Scientist: The target is a B box-type domain-containing protein from the mussel Mytilus edulis, possibly just one domain of it: MATSTSVCGVCDLQHQTSQATHWCIECEEPLCAACAEYHNVLKPTRNHKTIPILDYQLLPAVVTDIKQHCDYHNEKYQLYCTKHESQICNKCVKDHGKCGEIHSLDEIIKDIKTSESFVYLEENMDDLFDNIIKIREEKESDIKSIEEQKKNKTAQISDVKKR

The starting design is an 83-residue minibinder: MSEEVMEILTKALEAAIKLAQTGLNREELIEIIGENFEKLAELVLENLEIYIETGSKEAKEESDQAFQAMRIFKMRFKILFSR

Backbone model:
Amino acid sequence: MATSTSVCGVCDLQHQTSQATHWCIECEEPLCAACAEYHNVLKPTRNHKTIPILDYQLLPAVVTDIKQHCDYHNEKYQLYCTKHESQICNKCVKDHGKCGEIHSLDEIIKDIKTSESFVYLEENMDDLFDNIIKIREEKESDIKSIEEQKKNKTAQISDVKKR
Amino acid sequence: MSEEVMEILTKALEAAIKLAQTGLNREELIEIIGENFEKLAELVLENLEIYIETGSKEAKEESDQAFQAMRIFKMRFKILFSR
């Protein structure tokens, strides 16, 4: 799915043009200020993370430019041509009739996802990410407790000096 | 986003894209993905510890950026392998 970052994706679907000011990581779409505000309050999306659109645009192309569709036919990539080392859509096949090795992306990915090493990678990444979330939350709670203790000690020192 | 976080994220994503496109060099690419995702996690924790010990706002920012990179990678990874 190719997404322009210059206009709000939600407004564009409603046949309106609004300048995008944010990018939603989970939805992978640009949002104008109003739609970003709704994003933060609506039940399905309030846990989503948005970042300023300018910050998103500064990310390297490998992060921002994951193409899902062929530029020439505007169709989803379905195949991989080994000779040209590129993904192609079904309509591109006629231009690759002499390439010899054209593989299904669905079959490549299905084979990868059933492998033990990929399953192990997936599980380890999920576990690590969850652990990082828990550690960050625990440390944030510890920081708040330490700041409260510092306030109490400062007040106690002030009271002693007044004696 | 810091250059270090950006470089690590880029390496992990490039390996994931190549794996999803070709299915070749599976063990090598899986190792690269795992190693760089772990490097992001290390940056989160190392800089969080510095922030707790020193109050450094720069360490807090670096830790948060590394965590955001982990989120970005997980979402892109999920999309790459969701066919």

Where does it sit?

Colleague: Its three helices cover a hydrophobic patch around target Leu59, Val62 and Val63, and a largely helical surface from Leu105 to Ile143, where charges border nonpolar side chains. All structures and binding outcomes here come from computation, not measurement.

Scientist: What does the binder mutation pair Leu24→Gln + Arg26→Lys do?

Colleague: Predicted affinity stays about the same. Loop position 24 has no stable contact either way. On helix 2, Arg26 forms a salt bridge with target Asp111 and touches Ile112, whereas lysine meets Ser115, so the bridge seems dispensable. The starting design stays.

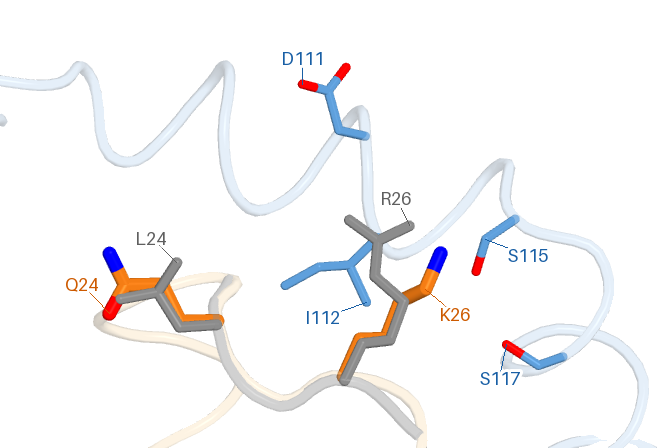
Leu24→Gln + Arg26→Lys near target Asp111, Ile112, Ser115 and Ser117, with old side chains gray, new ones orange and target residues blue. In every panel, a dashed line is a polar contact in that particular model; only those that persist from model to model count as bonds in the text.

Scientist: And Ile33→Leu + Phe81→Ile?

Colleague: The pair is computed to be neutral and is not kept. Either residue at 33 rests against target Leu121. On helix 3, the smaller Ile81 retains target Phe118 and the backbone hydrogen bond to Lys113, but no longer reaches Ile109 or Ile112.

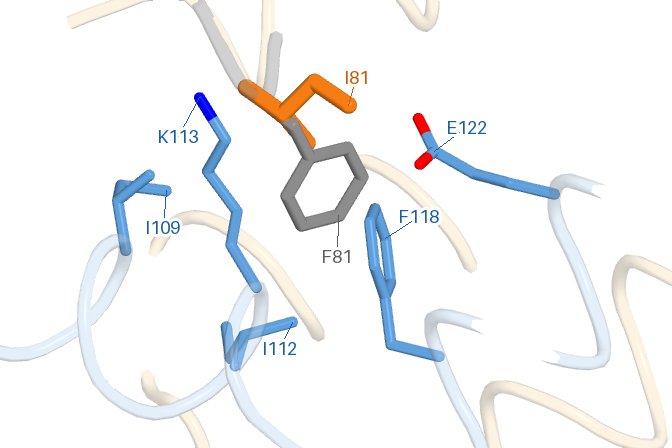
Phe81→Ile beside target Ile109, Ile112, Lys113 and Phe118.

Scientist: What about Glu27→Gly?

Colleague: No real change in affinity is expected. Helix 2 loses a hydrogen bond to target Ser117, which apparently contributes little.

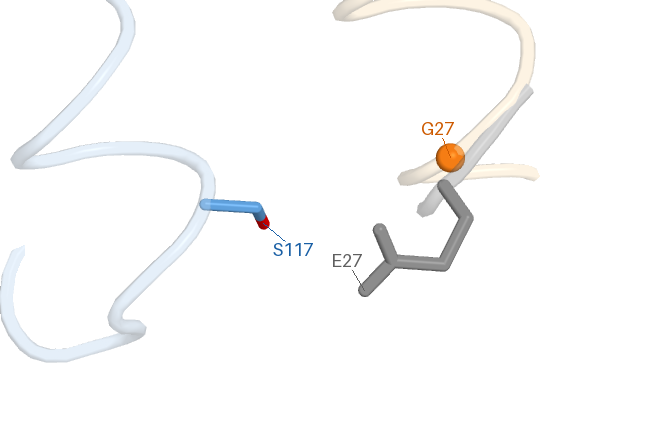
Glu27→Gly beside target Ser117.

Scientist: How does Thr10→Ser fare?

Colleague: Predicted affinity holds steady. Threonine on helix 1 leans on target Val62, while serine, one methyl group smaller, only grazes Pro60 and Val62.

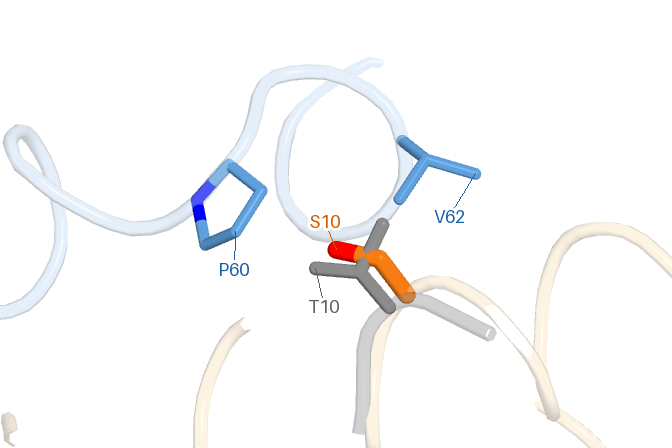
Thr10→Ser near target Pro60 and Val62.

Scientist: And Ile79→Val?

Colleague: It is computed to be neutral. Both side chains merely brush target Glu28 from helix 3, so there is probably little packing to lose.

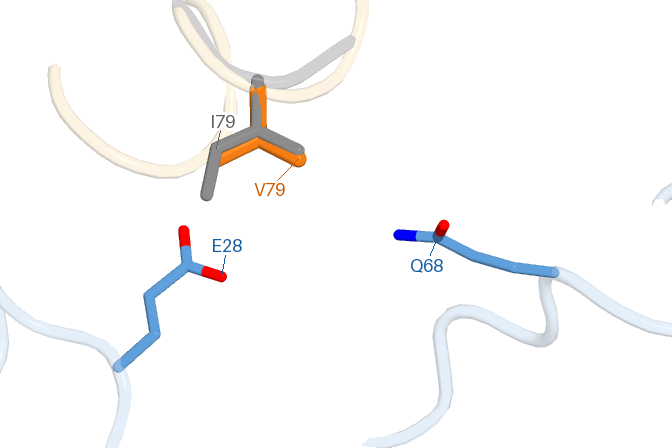
Ile79→Val near target Glu28 and Gln68.

Scientist: What happens with Lys11→Arg + Lys57→Leu?

Colleague: Expected affinity is essentially unchanged. These positions, on helices 1 and 3, make no lasting target contact before or after. The start remains the best design so far.

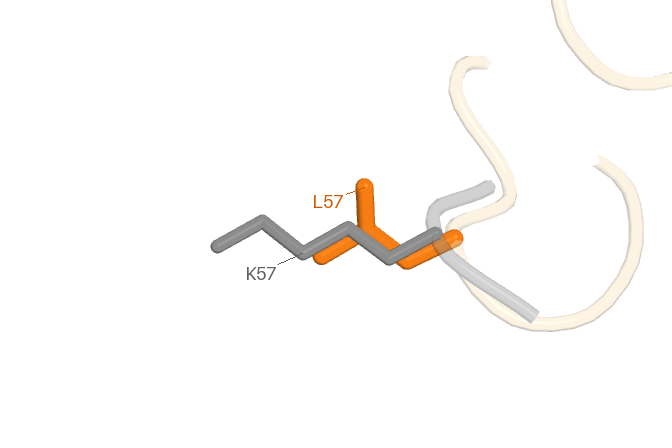
Lys57→Leu, with no target residue close enough to draw.

Scientist: And Asp64→Trp + Phe67→Glu?

Colleague: Predicted affinity increases, making this mutant the best design so far. The salt bridge to target Arg136 moves along helix 3 from Asp64 to Glu67, and binder Ser63 gains hydrogen bonds to that arginine. Position 67 gives up target Phe129 and Ile132 but keeps Ile133, while Trp64 meets target Lys49. The polar network may outweigh the lost packing, though this mutant alone cannot separate the two mutations.

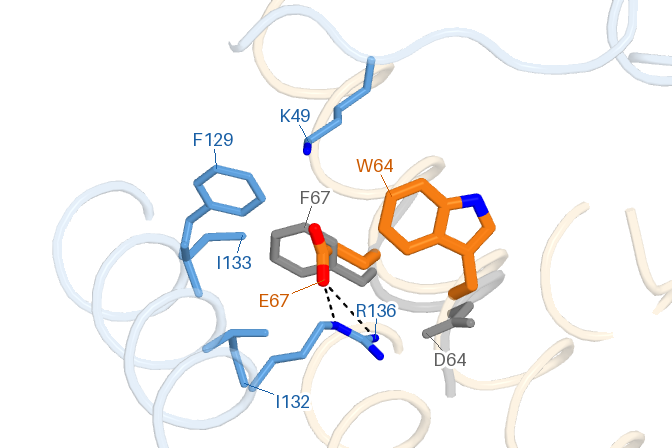
Asp64→Trp + Phe67→Glu among target Lys49, Phe129, Ile132, Ile133 and Arg136.

Scientist: On that background, what does Thr10→Asn do?

Colleague: It is expected to reduce affinity, so Thr10 stays. Asparagine loses the contact with target Val62. Serine, tolerated earlier, still grazed that spot, so the larger polar amide may suit this nonpolar patch less well.

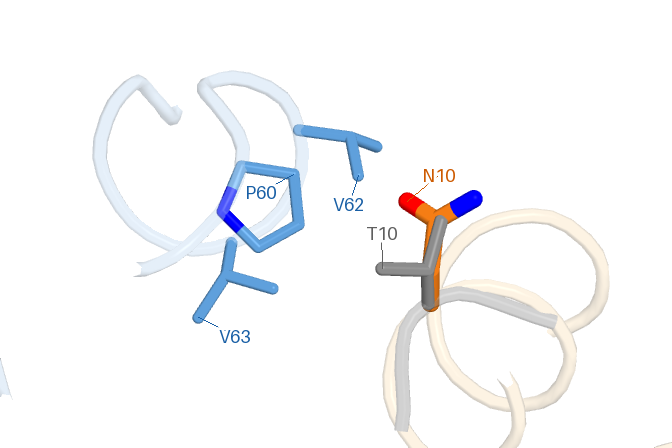
Thr10→Asn near target Pro60, Val62 and Val63.

Scientist: What about the reversal Glu67→Phe?

Colleague: It is computed to be unfavorable. The ring regains target Phe129 and Ile132, but the salt bridge to Arg136 disappears, along with binder Ser63's hydrogen bonds. Since Trp64 is still present, this isolates a benefit of Glu67, plausibly from pairing with the arginine. Glutamate is retained.

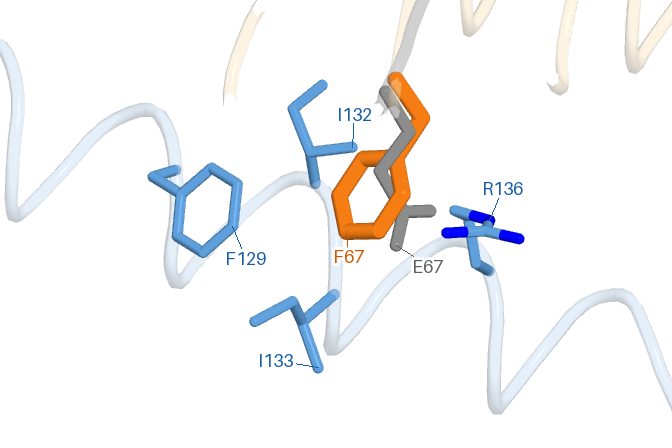
Glu67→Phe beside target Phe129, Ile132, Ile133 and Arg136.

Scientist: And Met1→Glu?

Colleague: Predicted affinity decreases. The terminal methionine only skims target Asp55 and Leu59, and glutamate finds no stable partner. Repulsion from Asp55 is conceivable, but such faint contacts do not really explain the result.

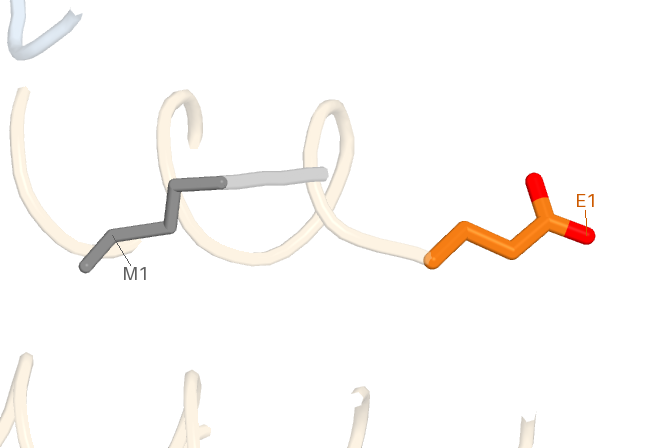
Met1→Glu, with the old binder laid onto the new pose and no target residue close enough to draw.

Scientist: How about Phe73→Met + Phe81→Glu?

Colleague: Together they are expected to reduce affinity. On helix 3, Met73 preserves the contact with target Met125. Glu81 keeps its backbone hydrogen bond but leaves target Ile109, Ile112 and Phe118, and lies near Glu122. Isoleucine was tolerated at 81, so like-charge repulsion and lost hydrophobic contact are plausible causes, although Met73 may share the blame. Both phenylalanines stay.

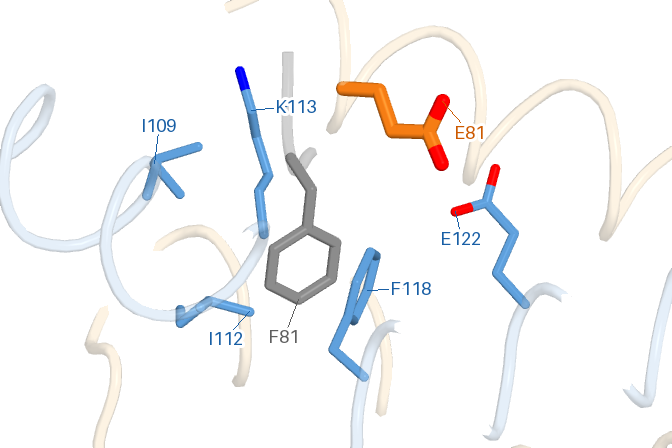
Phe81→Glu near target Ile109, Ile112, Phe118 and Glu122.

Scientist: What does Arg76→Tyr do?

Colleague: It is computed to be favorable and joins the best design so far. On helix 3, arginine forms a salt bridge with target Glu28, hydrogen-bonds to Tyr56 and the Val63 backbone, and touches Ile66. Tyrosine instead lies against target Leu59 and Val63, while binder Met6, Leu13 and Ile17 gain contacts at target Pro60 or Val62, and a few other contacts lapse. An aromatic ring probably suits this patch because it costs less to remove from water than a charge.

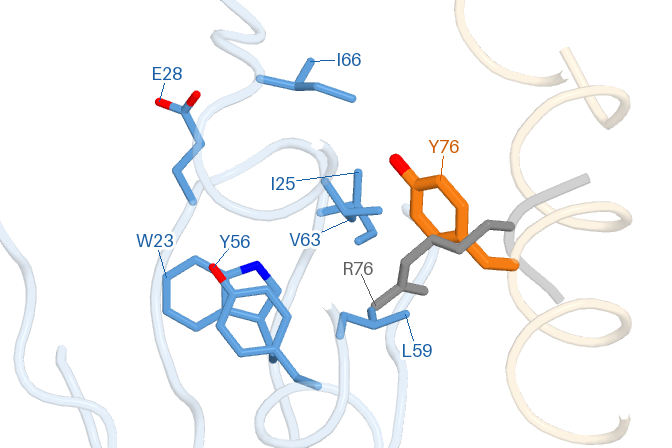
Arg76→Tyr among target Glu28, Tyr56, Leu59, Val63 and Ile66.

Scientist: And Arg26→Leu + Trp64→Asp?

Colleague: Predicted affinity hardly moves, so neither is adopted. Leu26 loses the salt bridge to target Asp111. Asp64 restores one to target Arg136, which Trp64 only brushes in this design. Tryptophan thus looks nonessential, unless the two changes offset each other.

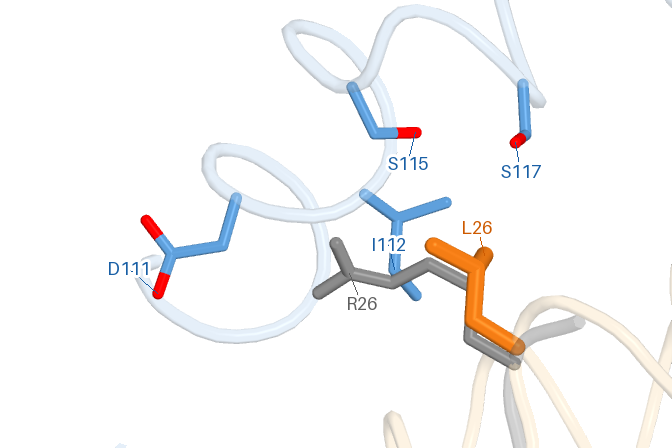
Arg26→Leu near target Asp111, Ile112 and Ser115.

Scientist: What about Gln21→Arg?

Colleague: The mutation is computed to be neutral, and Gln21 stays. Both side chains reach from helix 1 to target Gln87, and the added charge finds no salt bridge.

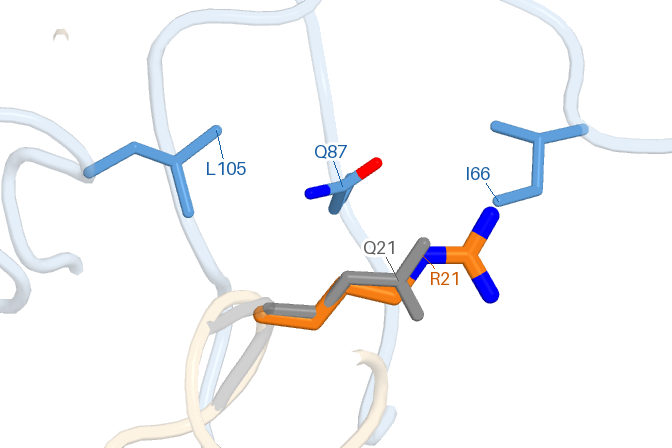
Gln21→Arg near target Ile66, Gln87 and Leu105.

Scientist: How does Leu48→Tyr fare?

Colleague: Affinity is expected to stay level, so Leu48 remains on helix 2. Tyrosine keeps target Arg136 and Lys139 and adds a hydrogen bond to Glu140, while binder Glu49 pairs with Lys139. However, binder Ser63 loses its hydrogen bonds to Arg136, perhaps cancelling the gains.

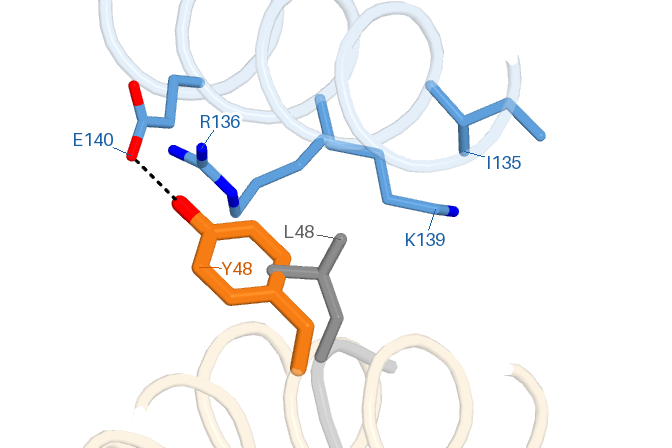
Leu48→Tyr beside target Arg136, Lys139 and Glu140.

Scientist: And Gln21→Ala?

Colleague: Predicted affinity is about the same, and the mutation is not kept. Alanine only skims target Gln87 and nearby residues. With both long and short side chains tolerated, this position seems to matter little.

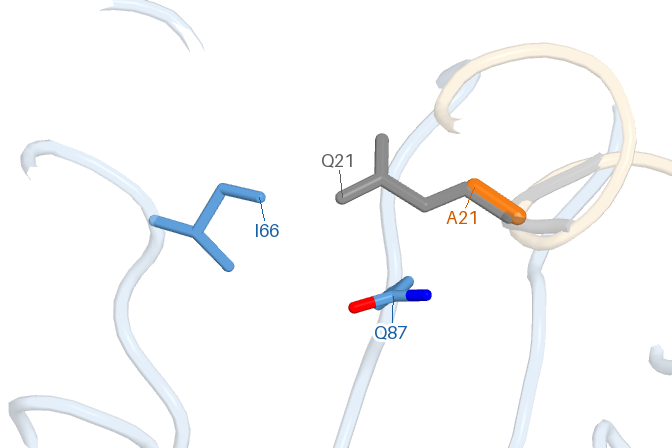
Gln21→Ala near target Ile66 and Gln87.

Scientist: Which design is best overall?

Colleague: The one carrying Asp64→Trp + Phe67→Glu + Arg76→Tyr, whose predicted affinity increases greatly over the start: MSEEVMEILTKALEAAIKLAQTGLNREELIEIIGENFEKLAELVLENLEIYIETGSKEAKEESWQAEQAMRIFKMYFKILFSR

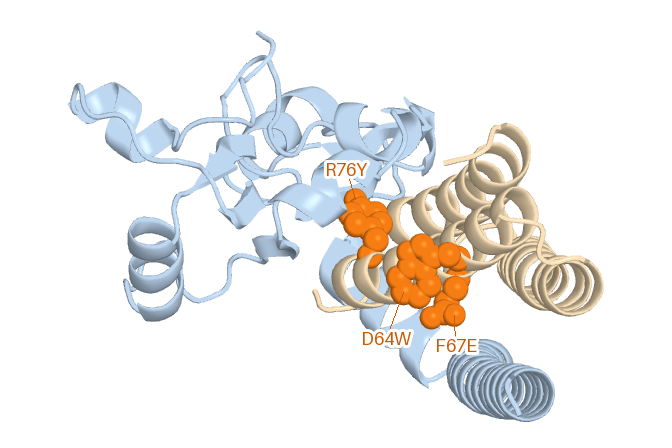
The final complex, with the target pale blue, the binder pale orange and side chains that differ from the start as orange spheres.

Scientist: So what does this target want from a binder?

Colleague: The predictions favor a broad hydrophobic face with well-placed charges. In the confidently modelled final interface, binder Leu13, Ile17 and Tyr76 cover the target patch from Leu59 to Ile66. Binder Ile30, Phe37, Leu45, Met70, Phe77 and Phe81 line the nonpolar surface from target Ile109 to Ile135, though most of these are untested by mutation. Binder Lys74 and Arg83 pair with target Asp126 and Asp106.

The clearest preferences in the binder are tyrosine over arginine at 76, and glutamate over phenylalanine at 67, where it holds target Arg136 together with Ser63. Positions 21, 26 and 27 look permissive. The predictions favor threonine or serine at 10 and probably a hydrophobic residue at 81. They argue against asparagine at 10, glutamate at 1 and, less certainly, an acid at 81 beside target Glu122.